User: How does an antibody grip exposed strands where backbone groups, leucines and charged side chains lie side by side? That is the problem at this site on NAD kinase from Syntrophomonas wolfei subsp. wolfei.

Target: MKIILVNNRFKENTEKKAQEIAGQLSALNVEVIIDNGLDEPYAGTVDFIMVLGGDGTMLRAARRYGQRAIPVLGVNMGTVGFLSNIEINELAEYLPLILREEYSLEARMMLEVAVFQQQSLLTRVFCLNELLLRSNSPRMLSFALEISGQKLEPYRGDGLIVSTTTGSTAYSLSAGGPIADPQLDAFIVTPVASHIINKRPLVVSPEREISLHLLEEREAIIGIDGQIKMDFGAENRVLIKRAPHPLLMVNLKAKPFFTSIDRSLQRQ

Starting Fv: VH: QVQLQQWGAGLLKPSETLSLTCAVYGGSFSGYYWSWIRQPPGKGLEWIGYIYYEGSTYYNPSLKSRVTISVETSKNQFSLKLSSVTAADTAVYYCAREGFLHWSPYGMDVWGRGTLVTVSS VL: DIEMTQSPDSLAVSLGERATINCRSSQSVLYSSFNKNYLAWYQQNPGQPPKLLIYWASTRESGVPDRFSGSGSGTDFTLTISSLQAEDVAVYYCQQYYSTPYTFGQGTKVEIK

The predicted pose of the binder on its target:
């Protein structure tokens, strides 16, 4: 059995704990690959991914490995978020079930984000929470939103968020979007500081294609999960679709989404 | 390993339509862009266009009015049609996969063997 | 369109010696957001399809011998064969995939002197 152990090298206690867990797994004849975010993603075959940390570390794991259909377990290291399933002090209890593959999976929709320069594909990134289009200057953006070829009235403001239901509790929430059940597949389209008062958040079928481009030359940025930043200009467009594969999140311990909402939001 | 096999008619008369098919074996069809490239005898390479596995196409502007690329996803196949051929369209035609790694394209990593298409003068 | 210019058009090199091929693009092929040059090198043996050697200007494709290396950034690129072997006799193409239409250099024929 081969496992990727994902941690955040900038948190000293997670690095120490990752080495400890790697040693314990190696003693059980489990091959461990440590991914601390510095190297390229591991390209070889693996059976399981264990994420040590909070929601940010899970987002990185999802971008790196989410399209590979590998079970991913979130292990909380202190701050409760939305994407962990068990606590670090419970890992020893659940480890036999992990090794025997005795767990259930919850599918979480991901975004496929493709950025073009005119007709040329510059990048294709998969993300778990959201794409953010925002101004990179004091000036507002003027931009077009198309949904499956249907052009909406132009937007004007600081930007726009296109999120998954999983991302509904992230930046989309702060910008006025709804909290959505992460078991639903949908896009949530949330304006950021819109100058146009009648622009409301939209909930959109996951079968739609969403396209964004600027209507004026402005300095803008595309942000992915709050962790990747790309320049975006008048010759660019971005196409957003449901990713081919969901993130497969491991359930070892019941974590009711609705009864935990206030606690999870407060402890961030 | 991913392999591409291509077929189609190799001899055409002027004004006919070139039609080639490429089938994908030993790997995923989904999630990739699929390209056609041509090479006149003794000459360099010209990119014709590509298609995403779900059907979105992009064509070289020099050929756009005459070219159609399509997919048959259920068969893991994609095809090229080039209408109104002339002797200038005589070339070896290749299908290829556009490689993707770590969010970035990296060129054409798998190629078909090529099909010589001759257009009589 | 981004024009790709190779030099020389042909090159004769003694067995075991260094071969150097240059490629220049009319515009930058660097995607600056990810600091990656969208430039590839291909080898084409007679009667065969092109084979990918180098991508992102300097990254060797799996299975390509260590004697092949790529360098350069932006508009100027170089393929180096550090010790030419008999099987390296081929035509070599650079290609940009930064902007459609994707374009190739005219090719460089490498021969043993």
């Amino acid at each position: 059995m081969k496992i990727i152990l994902v941690n955040n090298r900038f948190k000293e206690n997670t690095e120490k704990k990752a080495q400890e867990i790697a040693g314990q797994l190696s003693a059980l004849n489990v091959e461990v690959i440590i991914d601390n975010g510095l190297d390229e993603p591991y390209a070889g075959t693996v059976d399981f991914i264990m994420v040590l940390g909070g929601d940010g570390t899970m987002l990185r794991a999802a971008r790196r490995y989410g399209q590979r259909a590998i079970p991913v377990l979130g292990v909380n290291m202190g701050t409760v978020g939305f994407l962990s399933n068990i606590e670090i002090n419970e890992l020893a209890e659940y480890l036999p079930l992990i090794l025997r593959e005795e767990y259930s999976l919850e599918a979480r929709m991901m975004l496929e984000v493709a950025v073009f320069q005119q007709q040329s594909l510059l990048t294709r990134v998969f993300c778990l929470n959201e794409l953010l289009l925002r101004s990179n200057s004091p000036r507002m953006l003027s931009f077009a939103l198309e949904i499956s070829g249907q052009k909406l009235e132009p937007y004007r403001g600081d930007g726009l968020i296109v999120s998954t239901t999983t991302g509904s509790t992230a930046y989309s929430l702060s910008a006025g979007g709804p909290i959505a059940d992460p078991q639903l597949d949908a896009f949530i389209v949330t304006p950021v500081a819109s100058h146009i008062i009648n622009k409301r958040p939209l909930v959109v079928s996951p079968e739609r294609e969403i396209s964004l481009h600027l209507l004026e030359e402005r300095e803008a940025i595309i942000g992915i999960d709050g962790q990747i930043k790309m320049d975006f200009g008048a010759e660019n467009r971005v196409l957003i679709k449901r990713a081919p594969h969901p993130l497969l999140m491991v359930n070892l311990k019941a974590k009711p989404f609705f009864t935990s909402i206030d606690r999870s939001l407060q402890r961030q | 390993q991913v392999q591409l096999q291509q077929w189609g008619a190799g001899l055409l008369k002027p004004s006919e339509t070139l039609s080639l098919t490429c089938a994908v074996y030993g790997g995923s069809f989904s999630g990739y862009y699929w390209s056609w490239i041509r090479q006149p005898p003794g000459k360099g390479l010209e990119w014709i266009g590509y298609i995403y596995y779900e059907g979105s196409t992009y064509y070289n502007p020099s050929l756009k009015s005459r070219v159609t690329i399509s997919v048959e996803t259920s068969k893991n196949q994609f095809s090229l049609k080039l209408s109104s051929v002339t002797a200038a369209d005589t070339a070896v035609y290749y299908c290829a996969r556009e490689g993707f790694l770590h969010w970035s394209p990296y060129g054409m990593d798998v190629w078909g063997r090529g099909t010589l298409v001759t257009v009589s003068s | 369109d981004i024009e790709m210019t190779q030099s020389p058009d042909s090159l004769a090199v003694s067995l075991g010696e260094r071969a150097t091929i240059n490629c220049r693009s009319s515009q930058s092929v660097l995607y600056s957001s990810f600091n990656k040059n969208y430039l590839a090198w291909y080898q084409q043996n007679p009667g065969q399809p092109p084979k990918l050697l180098i991508y992102w200007a300097s990254t060797r494709e799996s299975g390509v011998p260590d004697r092949f290396s790529g360098s350069g950034s932006g508009t100027d690129f170089t393929l180096t064969i550090s010790s030419l072997q008999a099987e390296d006799v081929a035509v070599y193409y650079c290609q940009q995939y930064y902007s459609t239409p994707y374009t190739f250099g005219q090719g460089t024929k490498v021969e043993i002197k």

Model: It has to pair with polar groups while covering hydrophobic ones. H: and L: mark the heavy and light chains, target residues have no prefix, and numbering is sequential along each chain.

Initially, H:W103 in CDR-H3 hydrogen-bonds through its backbone to T123 and R124 while covering V125 and I228. H:Y33 and H:F100 lie against L121, L:Y31 and L:Y38 meet L122, and H:E54 forms a salt bridge with K241. All structures here, and all verdicts on whether binding rises, falls or holds, are computed rather than measured.

User: What happens with H:Y58F, H:W103E, L:F34Q, L:Y98Q and L:T100Y?

Model: Predicted affinity is far lower, so the start remains the working design. The mutant cannot be placed reliably, leaving its contacts unknown. Polar groups replace rings that cover V125, I228, M230 and L122, a plausible cost, though no single swap can be blamed.

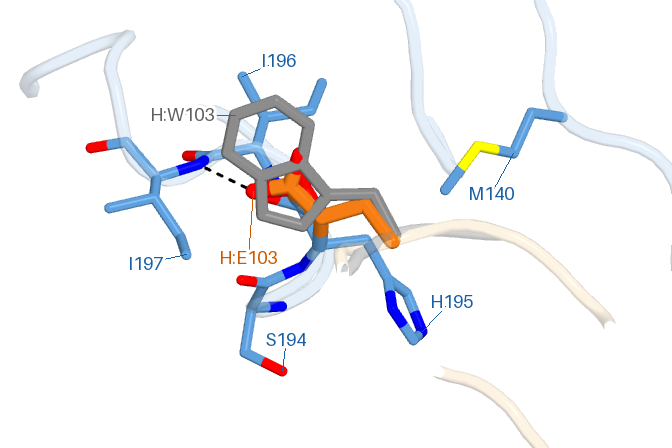
H:W103E near M140, H195 and I196, with the old binder overlaid on the new pose, the old side chain gray, the new orange and target residues blue. Dashes in these pictures mark polar contacts in a single prediction; only those that persist from model to model count as bonds in the text.

User: And H:Y58L, H:W103Y, L:Y31S, L:Y38W and L:T100S?

Model: This is a much poorer predicted binder and is dropped. Its pose is uncertain. Both replaced CDR-L1 tyrosines originally rest on L122, and L:Y38 bonds to its backbone, so disturbing them may contribute.

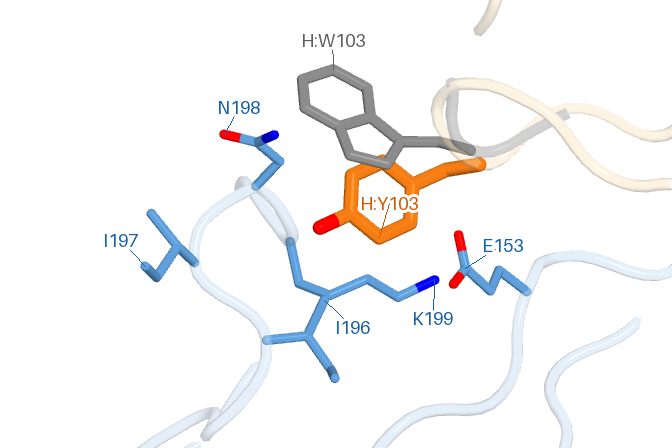
H:W103Y near E153, I196 and K199, with the old binder overlaid on the new pose.

User: What about H:Y50T, H:Y53H, H:Y58N, L:S99T and L:Y102R?

Model: Computed binding goes up, and this becomes the working design. In CDR-H2, H:N58 keeps the tyrosine's contact with Q119 and adds a hydrogen bond to its backbone, a job amides suit. In CDR-L3, L:T99 trades a backbone bond to S120 for a bond to Q118. The other replaced tyrosines only graze the target. Elsewhere, H:E54 escapes the like charge of E209, while L:Y98 loses its bond to Q117. Better polar matching may explain the gain, but the credit belongs to the set.

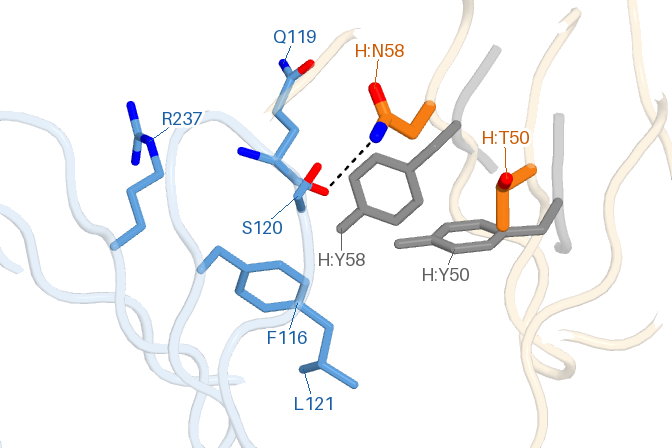
H:Y58N and H:Y50T with Q119, S120 and L121.

User: How do H:T50E and H:Y52W fare?

Model: Predicted affinity is higher, and both are carried forward. H:W52 still leans on R124 but gives up the tyrosine's hydrogen bonds to it and E112. Neither H:T50 nor H:E50 has a lasting target contact, and the bonds from H:H102 to E40 and L:T99 to Q118 disappear. The contacts do not explain this gain.

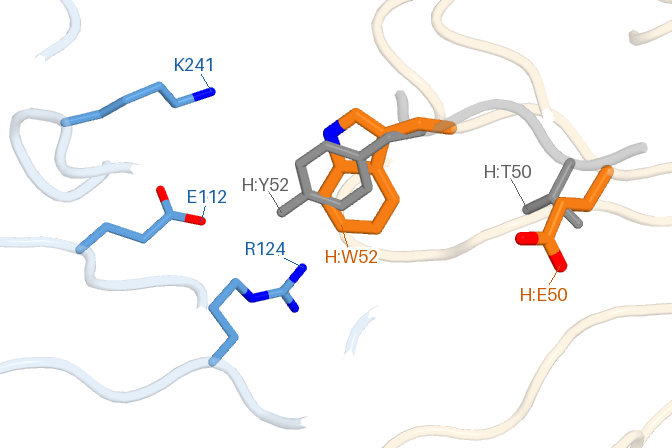
H:Y52W and H:T50E with E112, R124 and K241.

User: What does H:W103D do alone?

Model: Computed binding is about unchanged, and the working design keeps tryptophan. Aspartate loses contact with R63 and I228 but retains V125 and the backbone bonds to T123 and R124. This suggests that the main chain matters more here than the large ring.

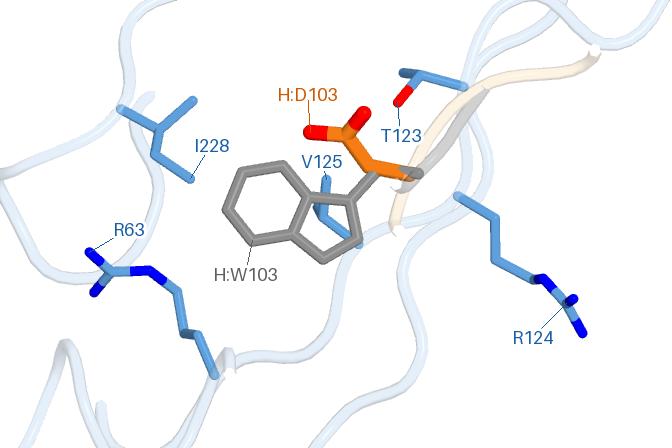
H:W103D with R63, T123, R124, V125 and I228.

User: And H:W52Y with H:S104T?

Model: Predicted affinity stays level, so neither is adopted. Tyrosine restores a hydrogen bond to R124, but the backbone of H:G31 loses its own, perhaps an even trade. H:T104 brushes L122 and T123, where serine has no stable contact.

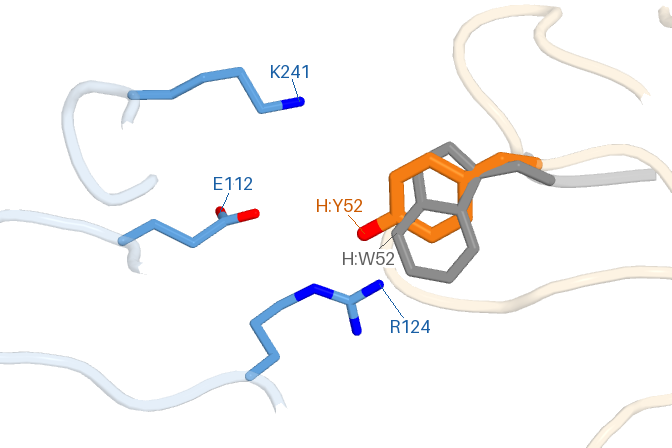
H:W52Y with E112, R124 and K241.

User: Suppose H:W52Y comes with H:S56D?

Model: The mutant is expected to bind about as well, and the working design stands. The same exchange of bonds occurs at R124. H:D56, like the serine before it, finds no steady partner on the target.

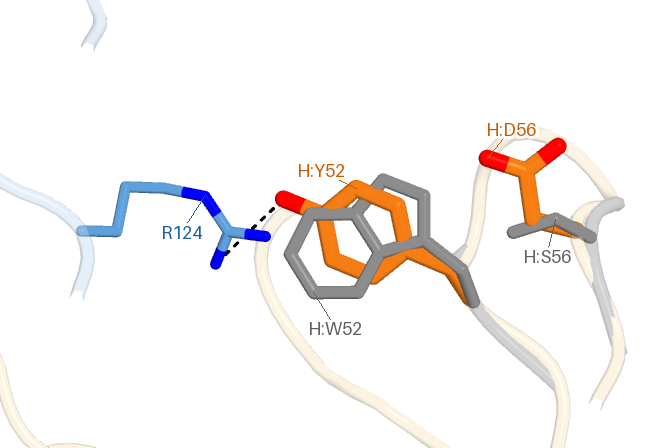
H:W52Y and H:S56D with R124.

User: What about L:F34Y by itself?

Model: The modelled interface neither improves nor deteriorates appreciably, so the swap is set aside. This CDR-L1 ring stays against T123 and M230, gaining a hydrogen bond to T123 but leaving I228. The polar gain may offset the lost hydrophobic contact.

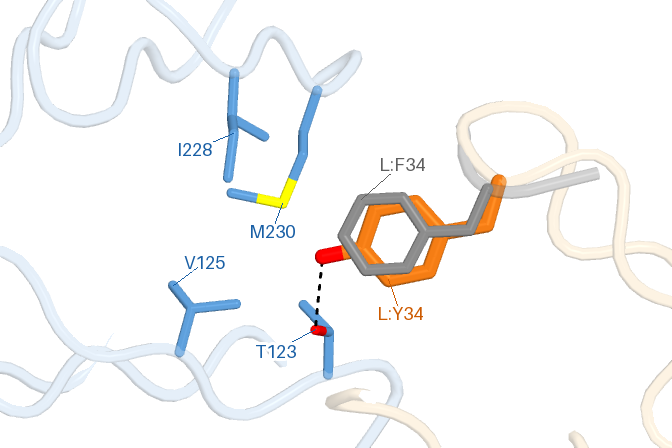
L:F34Y with T123, V125, I228 and M230.

User: And H:S104T, L:S32K and L:F34Y together?

Model: Computed binding goes down sharply, and the mutant is discarded. L:Y34 bonds to T123 but now covers neither I228 nor M230, and H:F100 comes off R124. L:K32 loses serine's faint contact with D231 instead of forming a salt bridge, while H:T104 holds nothing steadily. Lysine is the only swap not seen before, but the combination could equally be responsible.

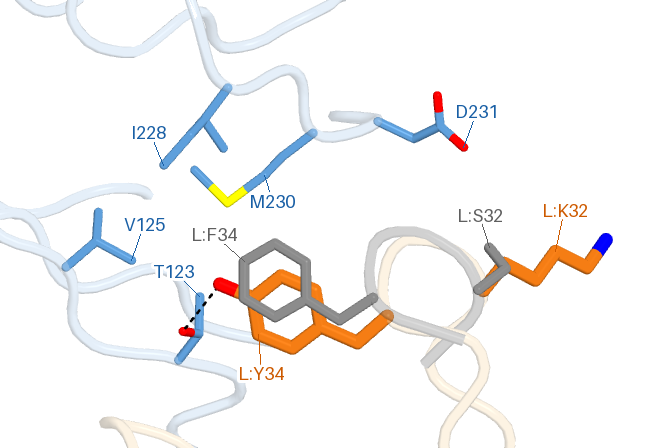
L:F34Y and L:S32K with T123, I228, M230 and D231.

User: What comes of pairing H:W52Y with L:F34Y?

Model: This is a slightly better predicted binder and becomes the working design. H:Y52 adds a hydrogen bond to R124 and L:Y34 adds one to T123, each still resting against its partner. H:W103 shifts from R63 and I228 toward P41, R64 and R124, while H:G31 loses its bond. Rings bearing hydroxyls seem to suit this partly polar surface, though neither swap brings a gain in the earlier mutants.

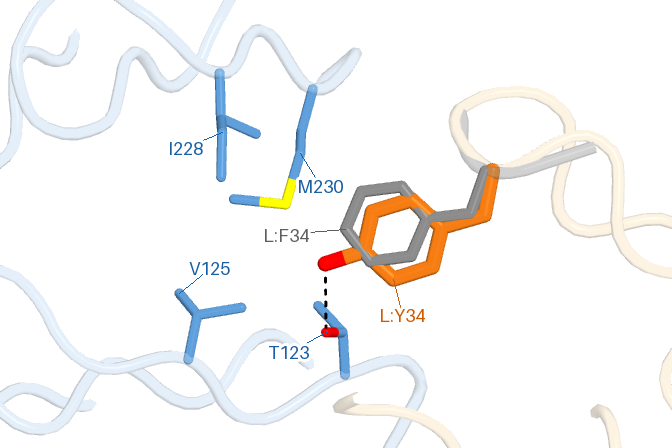
L:F34Y with T123, V125, I228 and M230.

User: How about L:T99K and L:T100V?

Model: Predicted affinity is much the same, so both threonines stay. Valine, similar in shape to threonine, keeps the contact with S120. L:K99 only skims Q117, S120 and E235, much as threonine skims Q118 and S120, and makes no salt bridge.

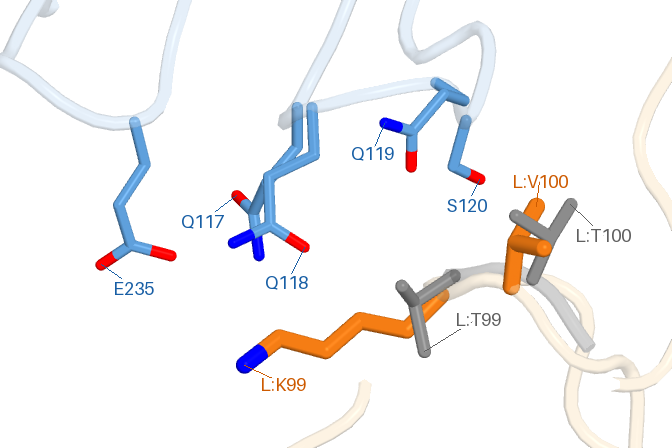
L:T100V and L:T99K with Q117, Q118, S120 and E235.

User: What follows from H:F100L, H:H102Q and L:S32R?

Model: The mutant is expected to be a weaker binder and is not kept. H:Q102 preserves histidine's bond to E40, and L:R32 gains a salt bridge with D231. However, the smaller H:L100 hardly reaches L121 and R124, which also lose their packing against H:Y33 and H:Y52, respectively. That looser cover may outweigh the new charge pair.

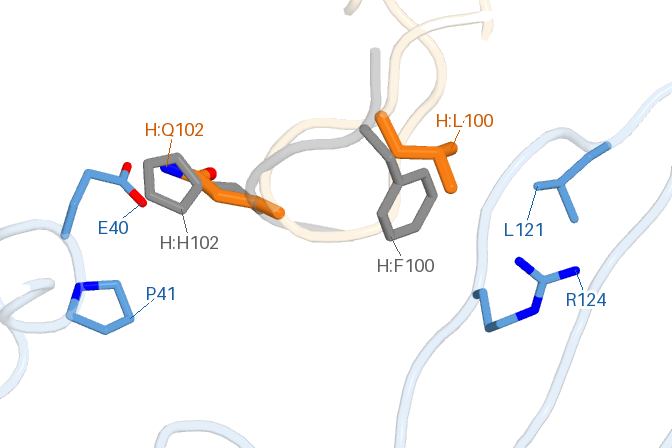
H:H102Q and H:F100L with E40, P41, L121 and R124.

User: And H:F100L and L:S32R with H:S104T?

Model: Computed binding holds roughly steady, leaving the working design as it is. Leucine again makes only glancing contact, and L:R32 now lacks a stable partner. But H:T104 gains a hydrogen bond to T123, and H:P105 settles against L121 and L122. These contacts may compensate, or retaining H:H102 may matter. Either way, H:F100 appears replaceable in some settings.

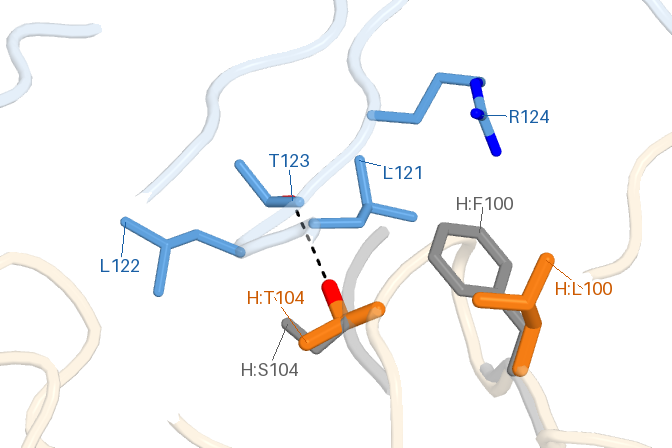
H:F100L and H:S104T with L121, L122, T123 and R124.

User: What about H:P105I with L:T100S?

Model: The modelled interface deteriorates greatly, and neither swap is kept. No dependable pose emerges. Beforehand, H:P105 lightly touches L121 and L122, and L:T100 sits against S120. Proline's rigidity may shape CDR-H3, but L:T100S also occurs in another much poorer predicted binder, so the cause is unresolved.

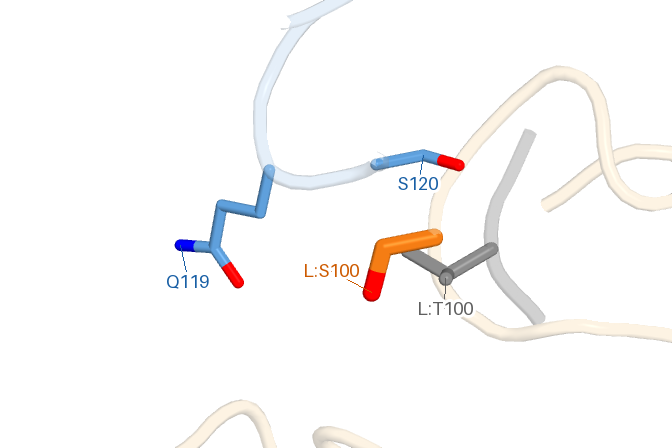
L:T100S with Q119 and S120.

User: Which design comes out best overall?

Model: The one made by pairing H:W52Y with L:F34Y, a far better predicted binder than the start. Its net swaps are H:Y50E, H:Y53H, H:Y58N, L:F34Y, L:S99T and L:Y102R.

Final Fv: VH: QVQLQQWGAGLLKPSETLSLTCAVYGGSFSGYYWSWIRQPPGKGLEWIGEIYHEGSTNYNPSLKSRVTISVETSKNQFSLKLSSVTAADTAVYYCAREGFLHWSPYGMDVWGRGTLVTVSS VL: DIEMTQSPDSLAVSLGERATINCRSSQSVLYSSYNKNYLAWYQQNPGQPPKLLIYWASTRESGVPDRFSGSGSGTDFTLTISSLQAEDVAVYYCQQYYTTPRTFGQGTKVEIK

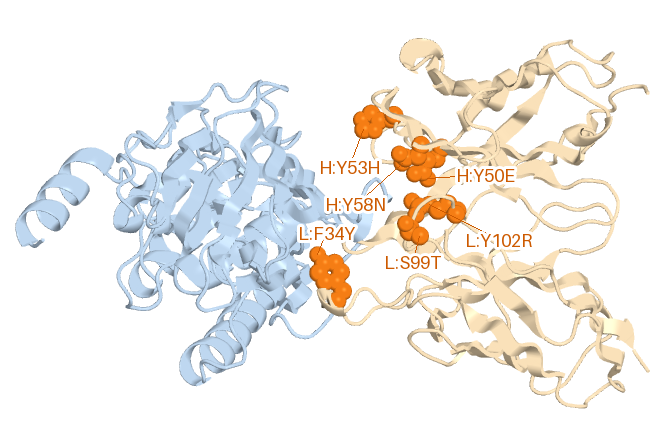
The final complex, with the target pale blue, the binder pale orange and side chains that differ from the start as orange spheres.

User: So what does this target want from a binder?

Model: The predictions favor hydrogen bonds along Q119 to R124, surrounded by aromatic cover. H:W103 supplies backbone pairing, apparently with some freedom in its side chain. H:Y33 and H:F100 cover L121, while L:Y31, L:Y38 and L:Y98 enclose L122. H:Y52 and L:Y34, slightly favored together, combine packing with bonds to R124 and T123. Around them, the best design matches polar partners: H:N58 with the Q119 backbone, H:E54 with K241, H:H102 with E40 and L:R102 with S120.

The predictions argue against replacing several contacting aromatics at once, changing H:P105 and L:T100 together, or counting on a positive charge near D231 to help. These warnings come from combined swaps, so they apply less certainly to any single position.